User: I have an antibody Fv designed against a bacterial S-adenosylmethionine tRNA ribosyltransferase.

Target sequence: MSEKRLREAILRLACERAPGKTICPSDAARAVGGDDWRDLMEAARDIARDLARAGDVEIMQRGEVIDPEAQWRGPIRIRARPR

Starting design: VH: EVQLVQSGAEVKKPGSSVKVSCKASGGTSRIYTISWVRQAPGQGLEWMGGISPRYGIINYAQKFQGRVTITADESTSTAYMELSSLRSEDTAVYYCARKDYTYDESRHSWGQGTLVTVSS VL: NFMLTQPHSVSESPGKTVTISCTRSSGSIDGEAIYWYQQRPGSAPTTVIYRGSERPSGVPDRFSGSIDSSSNSASLTISGLKTEDEADYYCQSFDDSLSAEVFGGGTKLTVL

Structure prediction before any mutation:
Amino acid sequence: MSEKRLREAILRLACERAPGKTICPSDAARAVGGDDWRDLMEAARDIARDLARAGDVEIMQRGEVIDPEAQWRGPIRIRARPR
Amino acid sequence: EVQLVQSGAEVKKPGSSVKVSCKASGGTSRIYTISWVRQAPGQGLEWMGGISPRYGIINYAQKFQGRVTITADESTSTAYMELSSLRSEDTAVYYCARKDYTYDESRHSWGQGTLVTVSS
Amino acid sequence: NFMLTQPHSVSESPGKTVTISCTRSSGSIDGEAIYWYQQRPGSAPTTVIYRGSERPSGVPDRFSGSIDSSSNSASLTISGLKTEDEADYYCQSFDDSLSAEVFGGGTKLTVL
Repeated sequence: MSEKRLREAILRLACERAPGKTICPSDAARAVGGDDWRDLMEAARDIARDLARAGDVEIMQRGEVIDPEAQWRGPIRIRARPR
Repeated sequence: EVQLVQSGAEVKKPGSSVKVSCKASGGTSRIYTISWVRQAPGQGLEWMGGISPRYGIINYAQKFQGRVTITADESTSTAYMELSSLRSEDTAVYYCARKDYTYDESRHSWGQGTLVTVSS
Repeated sequence: NFMLTQPHSVSESPGKTVTISCTRSSGSIDGEAIYWYQQRPGSAPTTVIYRGSERPSGVPDRFSGSIDSSSNSASLTISGLKTEDEADYYCQSFDDSLSAEVFGGGTKLTVL
């Protein structure tokens, strides 16, 4: 059930940070996986994309919202959507 | 503002079940949780479980695993908590609480509570 | 899994300031949001602080929350105490390993 726990962690952490602040996928991976967090990183990134496709979060890179369908390289950030 | 209205007080016999409802009115967020928290007379708050309906996520406190069932009906904006195999120590006020995961953080609401008395 | 420890009771005079602590037994206090609830006698809880330091609309600014990473604790501070502040106060966080909410044991505030 790591997928459900990762999804919940991403939504909770992104929404409960200060408004406008971001998290990275590793924040959720560490919350769920503890010392094994690296094993969850690909899943966390995939789930972040799914949440962005559903309109539940925004994917950020270098201060910009990016298209969840685009291929990206390098670190991403995740942000709760405004109302 | 989201308001939560719970079903009325109940008196139950040991070994029976109780189902408490929690109806939300006001704004509707797509992403939210409903938590169930009880408080025995003179005691603190005890989390029983919670539900995040959009993604079908349900979590139970280990103490209540196997006796508690939490469900939600989004078409009526109502969540339910059912506790089975009631004992006298289950006498408590049962609260629902809602946290919206939207940008508007002002929607952290508690229901008025439902007294469940278990007596023989 | 972890516990949140609060003092059992605190008291202070009207007009003064009180601080209620909430110490996390293992793992970092910074890992999850901290909520504070006020429960007056005979009433349902209400949220007075969310995300460690934020106030919901309608909560007076004399209520403040803070996090101290070095002591692994959160604090609720109430300044300018009023008799209406007499209540039980609970902190709450989330245990990611159990996917469970964790409440502190509660603190009874008496305003003398």

How does the Fv sit on the target?

Expert: It covers a largely helical surface and the adjoining loops. Heavy-chain I31 and Y55 rest on target L11, while heavy-chain R30 and R54 form salt bridges with target D56. CDR-H3 reaches target C15, P19 and R81 to R83. Light-chain A33, Y35 and R51 gather around target E16, and light-chain E32, F94 and D96 around target R12.

Numbering runs sequentially along each chain, with no antibody scheme. Every structure and effect described here comes from computational prediction, not measurement.

User: What is the expected binding outcome of light-chain A33D?

Expert: Probably greatly diminished binding. A33, in CDR-L1, lies against target E16, and with aspartate there the Fv can no longer be placed reliably. Repulsion between the two carboxylates is a likely cause. The starting design remains the template, the best design so far and the basis for comparison.

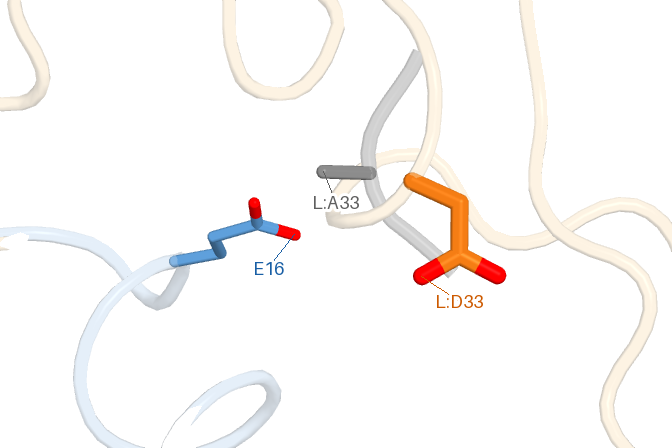
Light-chain A33D near target E16, overlaid on the earlier pose, with the old side chain gray, the new one orange and the target blue. Only one of the repeated predictions is pictured each time, with dashes for its possible hydrogen bonds; the description keeps to bonds found in a majority of the models.

User: Does heavy-chain Y103L compromise recognition of the target?

Expert: No, predicted recognition is essentially unaffected. This CDR-H3 tyrosine leans on target P19, R81 and P82, whereas leucine finds no lasting partner. The ring's contacts apparently contribute little, and the template stays as it is.

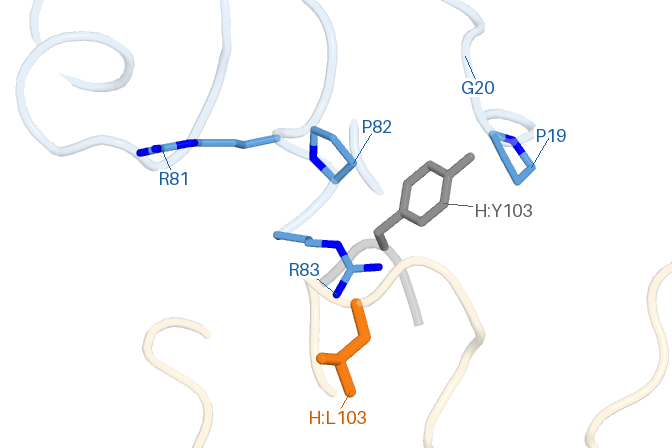
Heavy-chain Y103L with target P19, G20, R81, P82 and R83.

User: Suppose heavy-chain S52F were present. Would the Fv become a poorer binder?

Expert: No, it is predicted to be a better one. The CDR-H2 serine has no consistent contact, but phenylalanine reaches target E8 and L11. Covering that leucine with a nonpolar ring plausibly outweighs a lost hydrogen bond between heavy-chain R30 and the backbone of target A54. S52F joins the template.

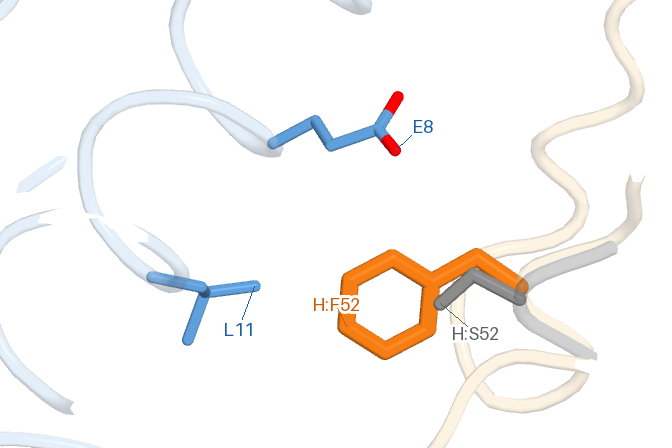
Heavy-chain S52F with target E8 and L11.

User: What should I expect from heavy-chain S106I?

Expert: Improved binding, by the prediction. Serine at this CDR-H3 position does not engage the target, while isoleucine settles against target E16, perhaps along its methylene groups. Light-chain A33 loses touch with E16, and light-chain D30 and E32 gain salt bridges to target R12 and R17, respectively. S106I is carried forward.

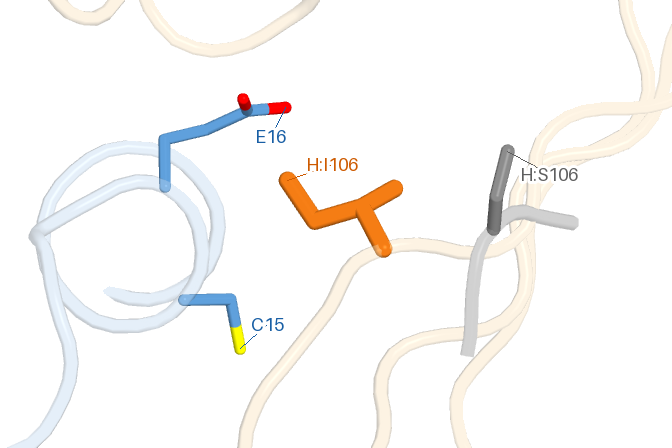
Heavy-chain S106I beside target C15 and E16.

User: Does heavy-chain Y101F compromise recognition?

Expert: No, modelled recognition holds steady. Y101, in CDR-H3, presses against target C15 and E16 and hydrogen-bonds to E16. Phenylalanine preserves the packing without the bond, suggesting that the hydroxyl is dispensable. The template keeps tyrosine.

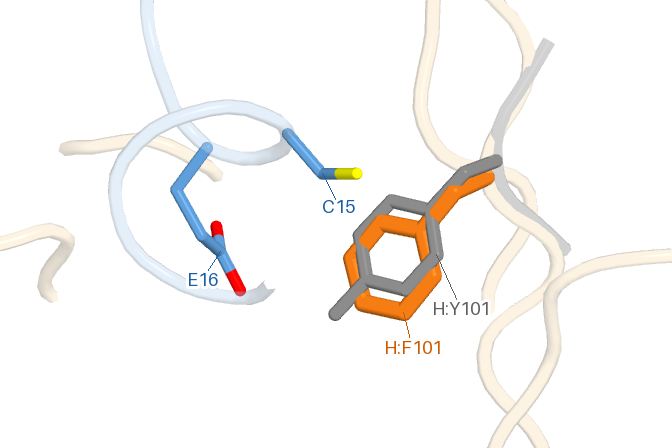
Heavy-chain Y101F with target C15 and E16.

User: Would heavy-chain D104L make this a poorer binder?

Expert: No, it is expected to be about as good as before. The CDR-H3 aspartate only grazes target P19, and leucine makes fuller contact. Some packing appears elsewhere too, but the salt bridges from light-chain D30 and E32 to target R12 and R17 disappear. The change is not kept.

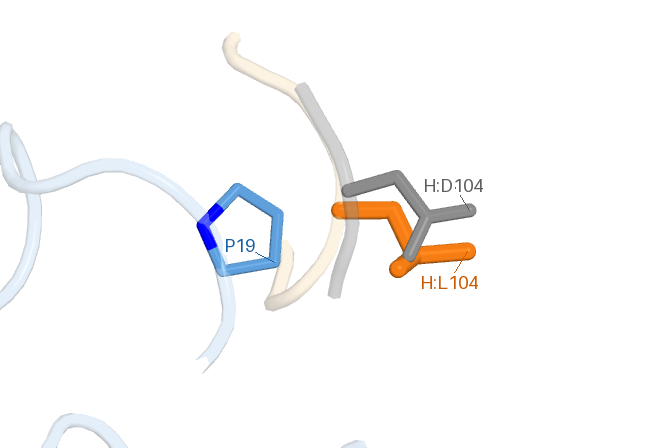
Heavy-chain D104L beside target P19.

User: What is the expected outcome of light-chain S97E?

Expert: Probably unchanged binding. S97, in CDR-L3, uses its backbone to hydrogen-bond with target R5 and the backbone of target A31. Glutamate retains only the bond to R5 and forms no salt bridge with that arginine. Serine stays.

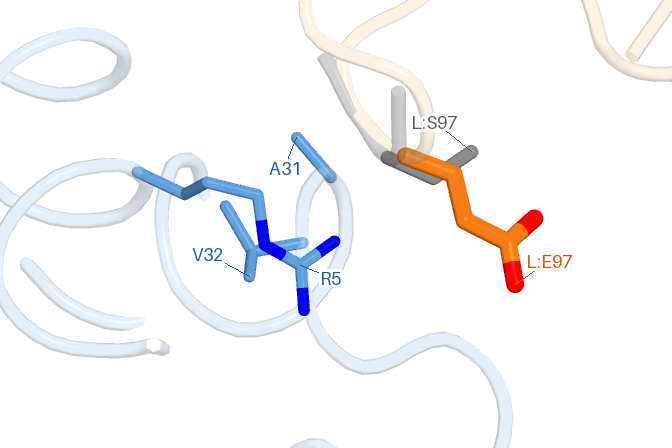
Light-chain S97E with target R5, A31 and V32.

User: Does light-chain S97D compromise recognition?

Expert: Yes, predicted recognition suffers. Like glutamate, aspartate keeps the backbone bond to target R5 and loses the one to target A31, so these contacts do not explain why it fares worse. The template again retains serine.

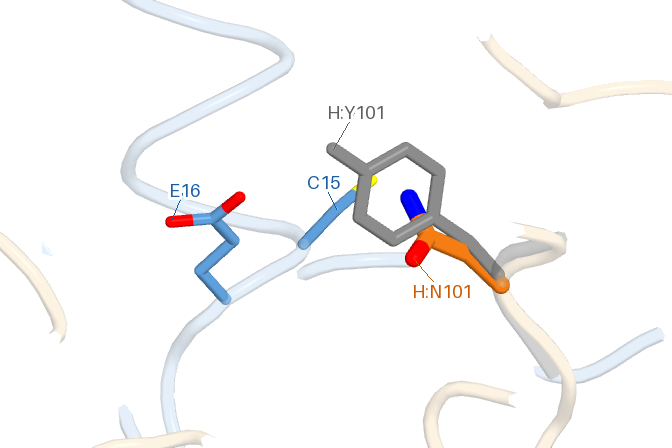
Light-chain S97D with target R5, A31 and V32.

User: Suppose heavy-chain Y101N were present. Would binding be poorer?

Expert: Yes, far poorer in the prediction. Asparagine merely brushes target C15 and gives up both the packing and the hydrogen bond with target E16. Since phenylalanine is tolerated here, the broad aromatic surface seems to be what matters. Y101 remains.

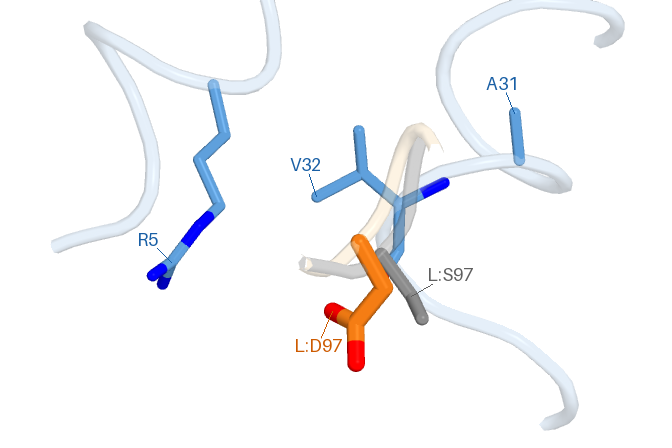
Heavy-chain Y101N beside target C15 and E16.

User: How is heavy-chain I106K expected to affect binding?

Expert: It probably diminishes it. Lysine loses isoleucine's contact with target E16 and forms no salt bridge in return. Heavy-chain K99 and Y101 also lose their polar bonds to that glutamate. With isoleucine ahead of both serine and lysine, this position appears to prefer nonpolar packing despite the nearby acid. I106 stays.

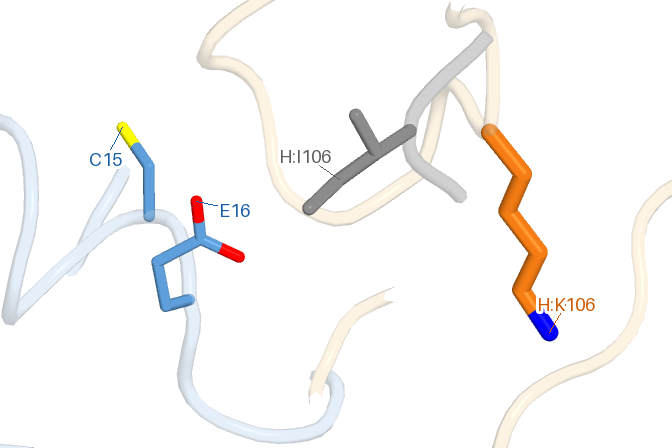
Heavy-chain I106K with target C15 and E16.

User: Is recognition compromised by heavy-chain K99G?

Expert: Yes, it is computed to weaken. K99, near the base of CDR-H3, forms a salt bridge with target E16, which glycine cannot replace. The lost charge pairing may contribute, as may a more flexible loop. The template keeps lysine.

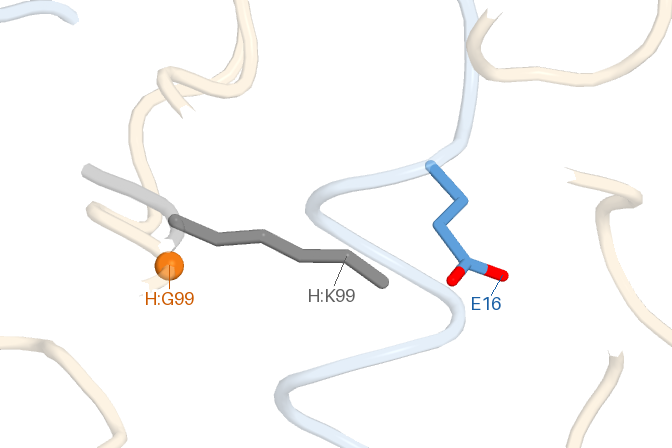
Heavy-chain K99G near target E16.

User: With light-chain E32P, would the Fv be a poorer binder?

Expert: No, it is modelled as about equally good. The CDR-L1 glutamate pairs with target R17 and K21, while proline has no stable contact. Those salt bridges seem to add little, perhaps because water competes for the charges. E32 is retained.

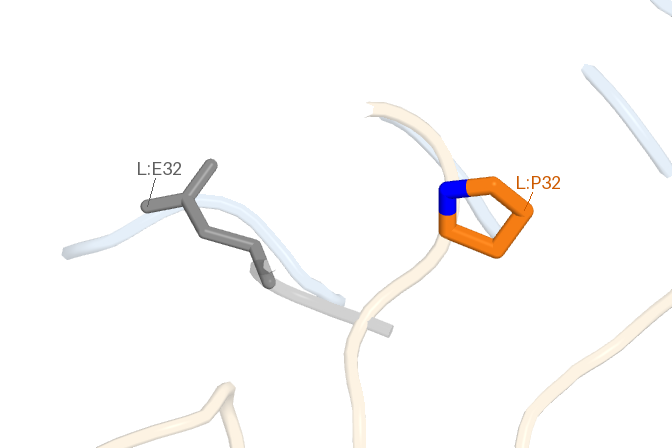
Light-chain E32P, with the earlier binder overlaid on the new pose and no target residue near enough to draw.

User: What is the expected binding outcome of light-chain A33V?

Expert: Probably no real change. In the current template alanine only skims target R12, and valine rests against target E16. Set beside the aspartate mutant, this suggests room for a small nonpolar group but little tolerance for negative charge. Alanine stays.

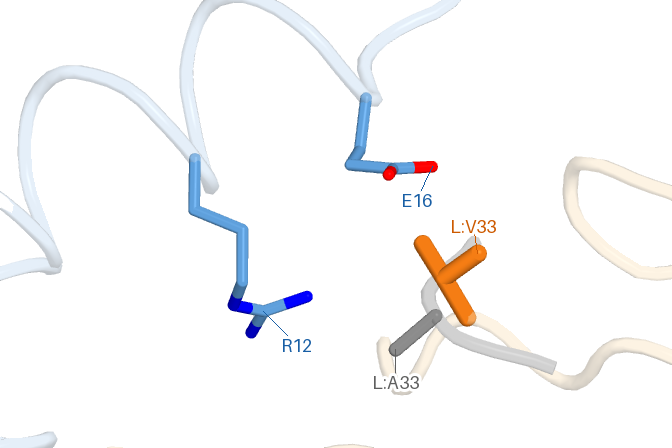
Light-chain A33V with target R12 and E16.

User: Does heavy-chain D104I impair recognition?

Expert: No, predicted recognition is much the same. Like leucine, isoleucine turns a glancing touch on target P19 into packing, with no net benefit. The salt bridge from heavy-chain K99 to target E16 also goes, so its loss may not fully explain the K99G result. The template is unchanged.

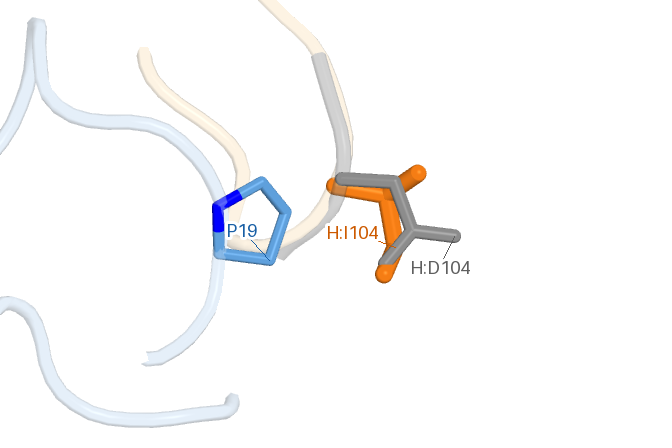
Heavy-chain D104I beside target P19.

User: Suppose the mutant carried heavy-chain R30K. Would it bind less well?

Expert: No, about as well, according to the prediction. The CDR-H1 arginine bonds to the backbone of target G55 and pairs with target D56. Lysine maintains neither contact, so neither looks essential. R30 remains in the template.

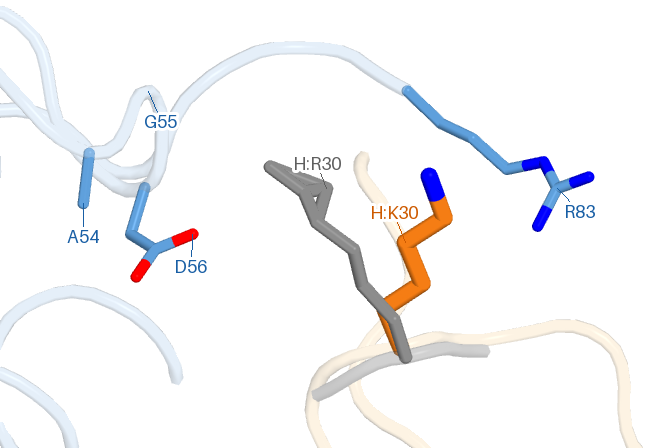
Heavy-chain R30K with target A54, G55, D56 and R83.

User: What outcome is expected for heavy-chain Y103D?

Expert: Probably improved binding. In this template tyrosine lies on target P82, whereas aspartate lies against target R83. Heavy-chain R30 also gains a hydrogen bond to the backbone of target R81. As leucine makes no difference in the starting design, the benefit may come from placing an acid by this arginine-rich stretch. Y103D enters the template.

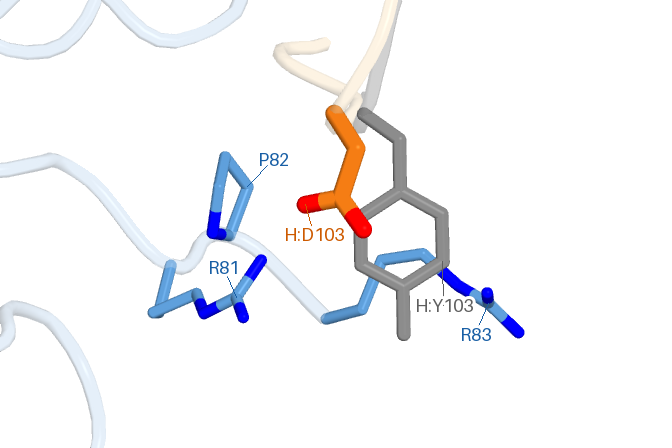
Heavy-chain Y103D with target R81, P82 and R83.

User: Does light-chain E32K compromise recognition?

Expert: No, computed recognition is about the same. Glutamate has a salt bridge to target R17 and a hydrogen bond to the backbone of target A18, and lysine holds neither. Together with the proline mutant, this points to a permissive position. The change is not adopted.

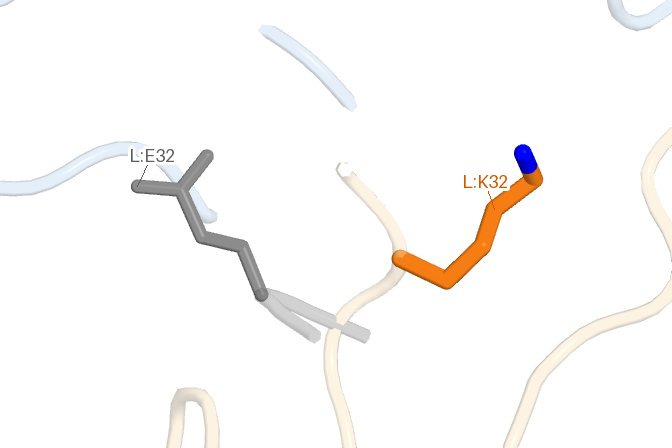
Light-chain E32K, with the earlier binder superposed on the new pose and no target residue within drawing range.

User: Would light-chain D96F leave the Fv a poorer binder?

Expert: No, the prediction is a better one. The CDR-L3 aspartate touches target A9 and A31 and forms a salt bridge with target R12. Phenylalanine keeps both alanine contacts and packs against target R12 and L13. Filling this mostly nonpolar patch plausibly more than repays the loss of salt bridges to R12 from both light-chain D96 and D30. D96F is kept.

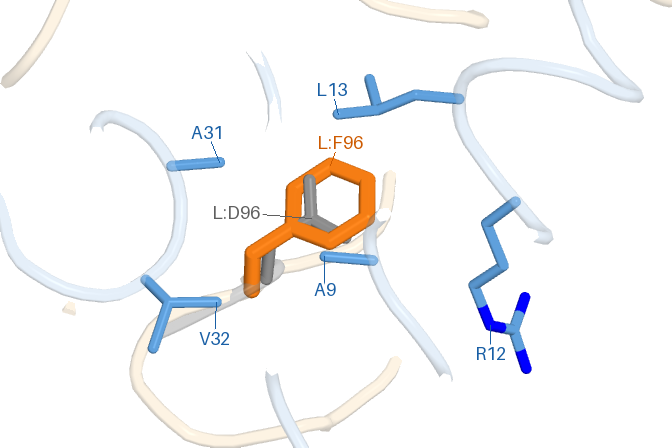
Light-chain D96F among target A9, R12, L13, A31 and V32.

User: Which design is best overall?

Expert: The one combining heavy-chain S52F, Y103D and S106I with light-chain D96F. It is predicted to bind far better than the starting design, and its interface is modelled with confidence.

Its sequences: VH: EVQLVQSGAEVKKPGSSVKVSCKASGGTSRIYTISWVRQAPGQGLEWMGGIFPRYGIINYAQKFQGRVTITADESTSTAYMELSSLRSEDTAVYYCARKDYTDDEIRHSWGQGTLVTVSS VL: NFMLTQPHSVSESPGKTVTISCTRSSGSIDGEAIYWYQQRPGSAPTTVIYRGSERPSGVPDRFSGSIDSSSNSASLTISGLKTEDEADYYCQSFDFSLSAEVFGGGTKLTVL

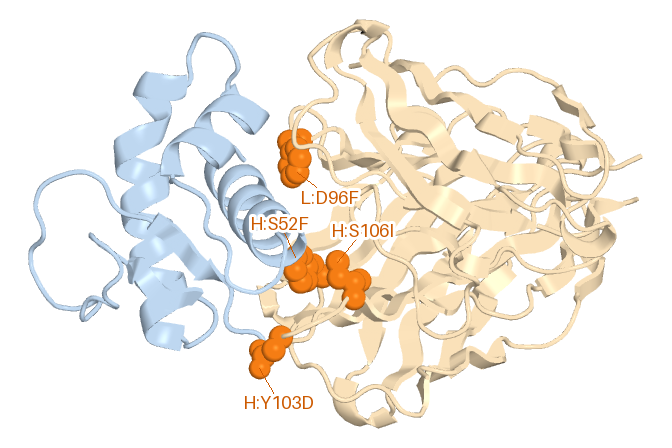
The whole final complex, with the target pale blue, the binder pale orange and side chains that differ from the start as orange spheres.

User: What does this target want from a binder?

Expert: The predictions favor nonpolar packing across its helical face, even around charged residues. That means aromatic rings at heavy-chain 52 over target L11, at heavy-chain 101 over target C15 and E16, and at light-chain 96 among target A9, R12, L13 and A31.

Target E16 is a focal point, met also by heavy-chain K99 and I106 and light-chain Y35 and R51. Toward the target's tail, aspartate is preferred at heavy-chain 103 beside target R83. Heavy-chain R54 and Y55 hold target D56, although they, like light-chain Y35 and R51, are not varied here.

The predictions disfavor aspartate at light-chain 33 or 97, lysine at heavy-chain 106, glycine at heavy-chain 99 and trading the ring at heavy-chain 101 for a small polar group. They are largely indifferent to the changes tried at light-chain 32 and heavy-chain 30 and 104, so a salt bridge in a modelled structure does not by itself mark a residue as important.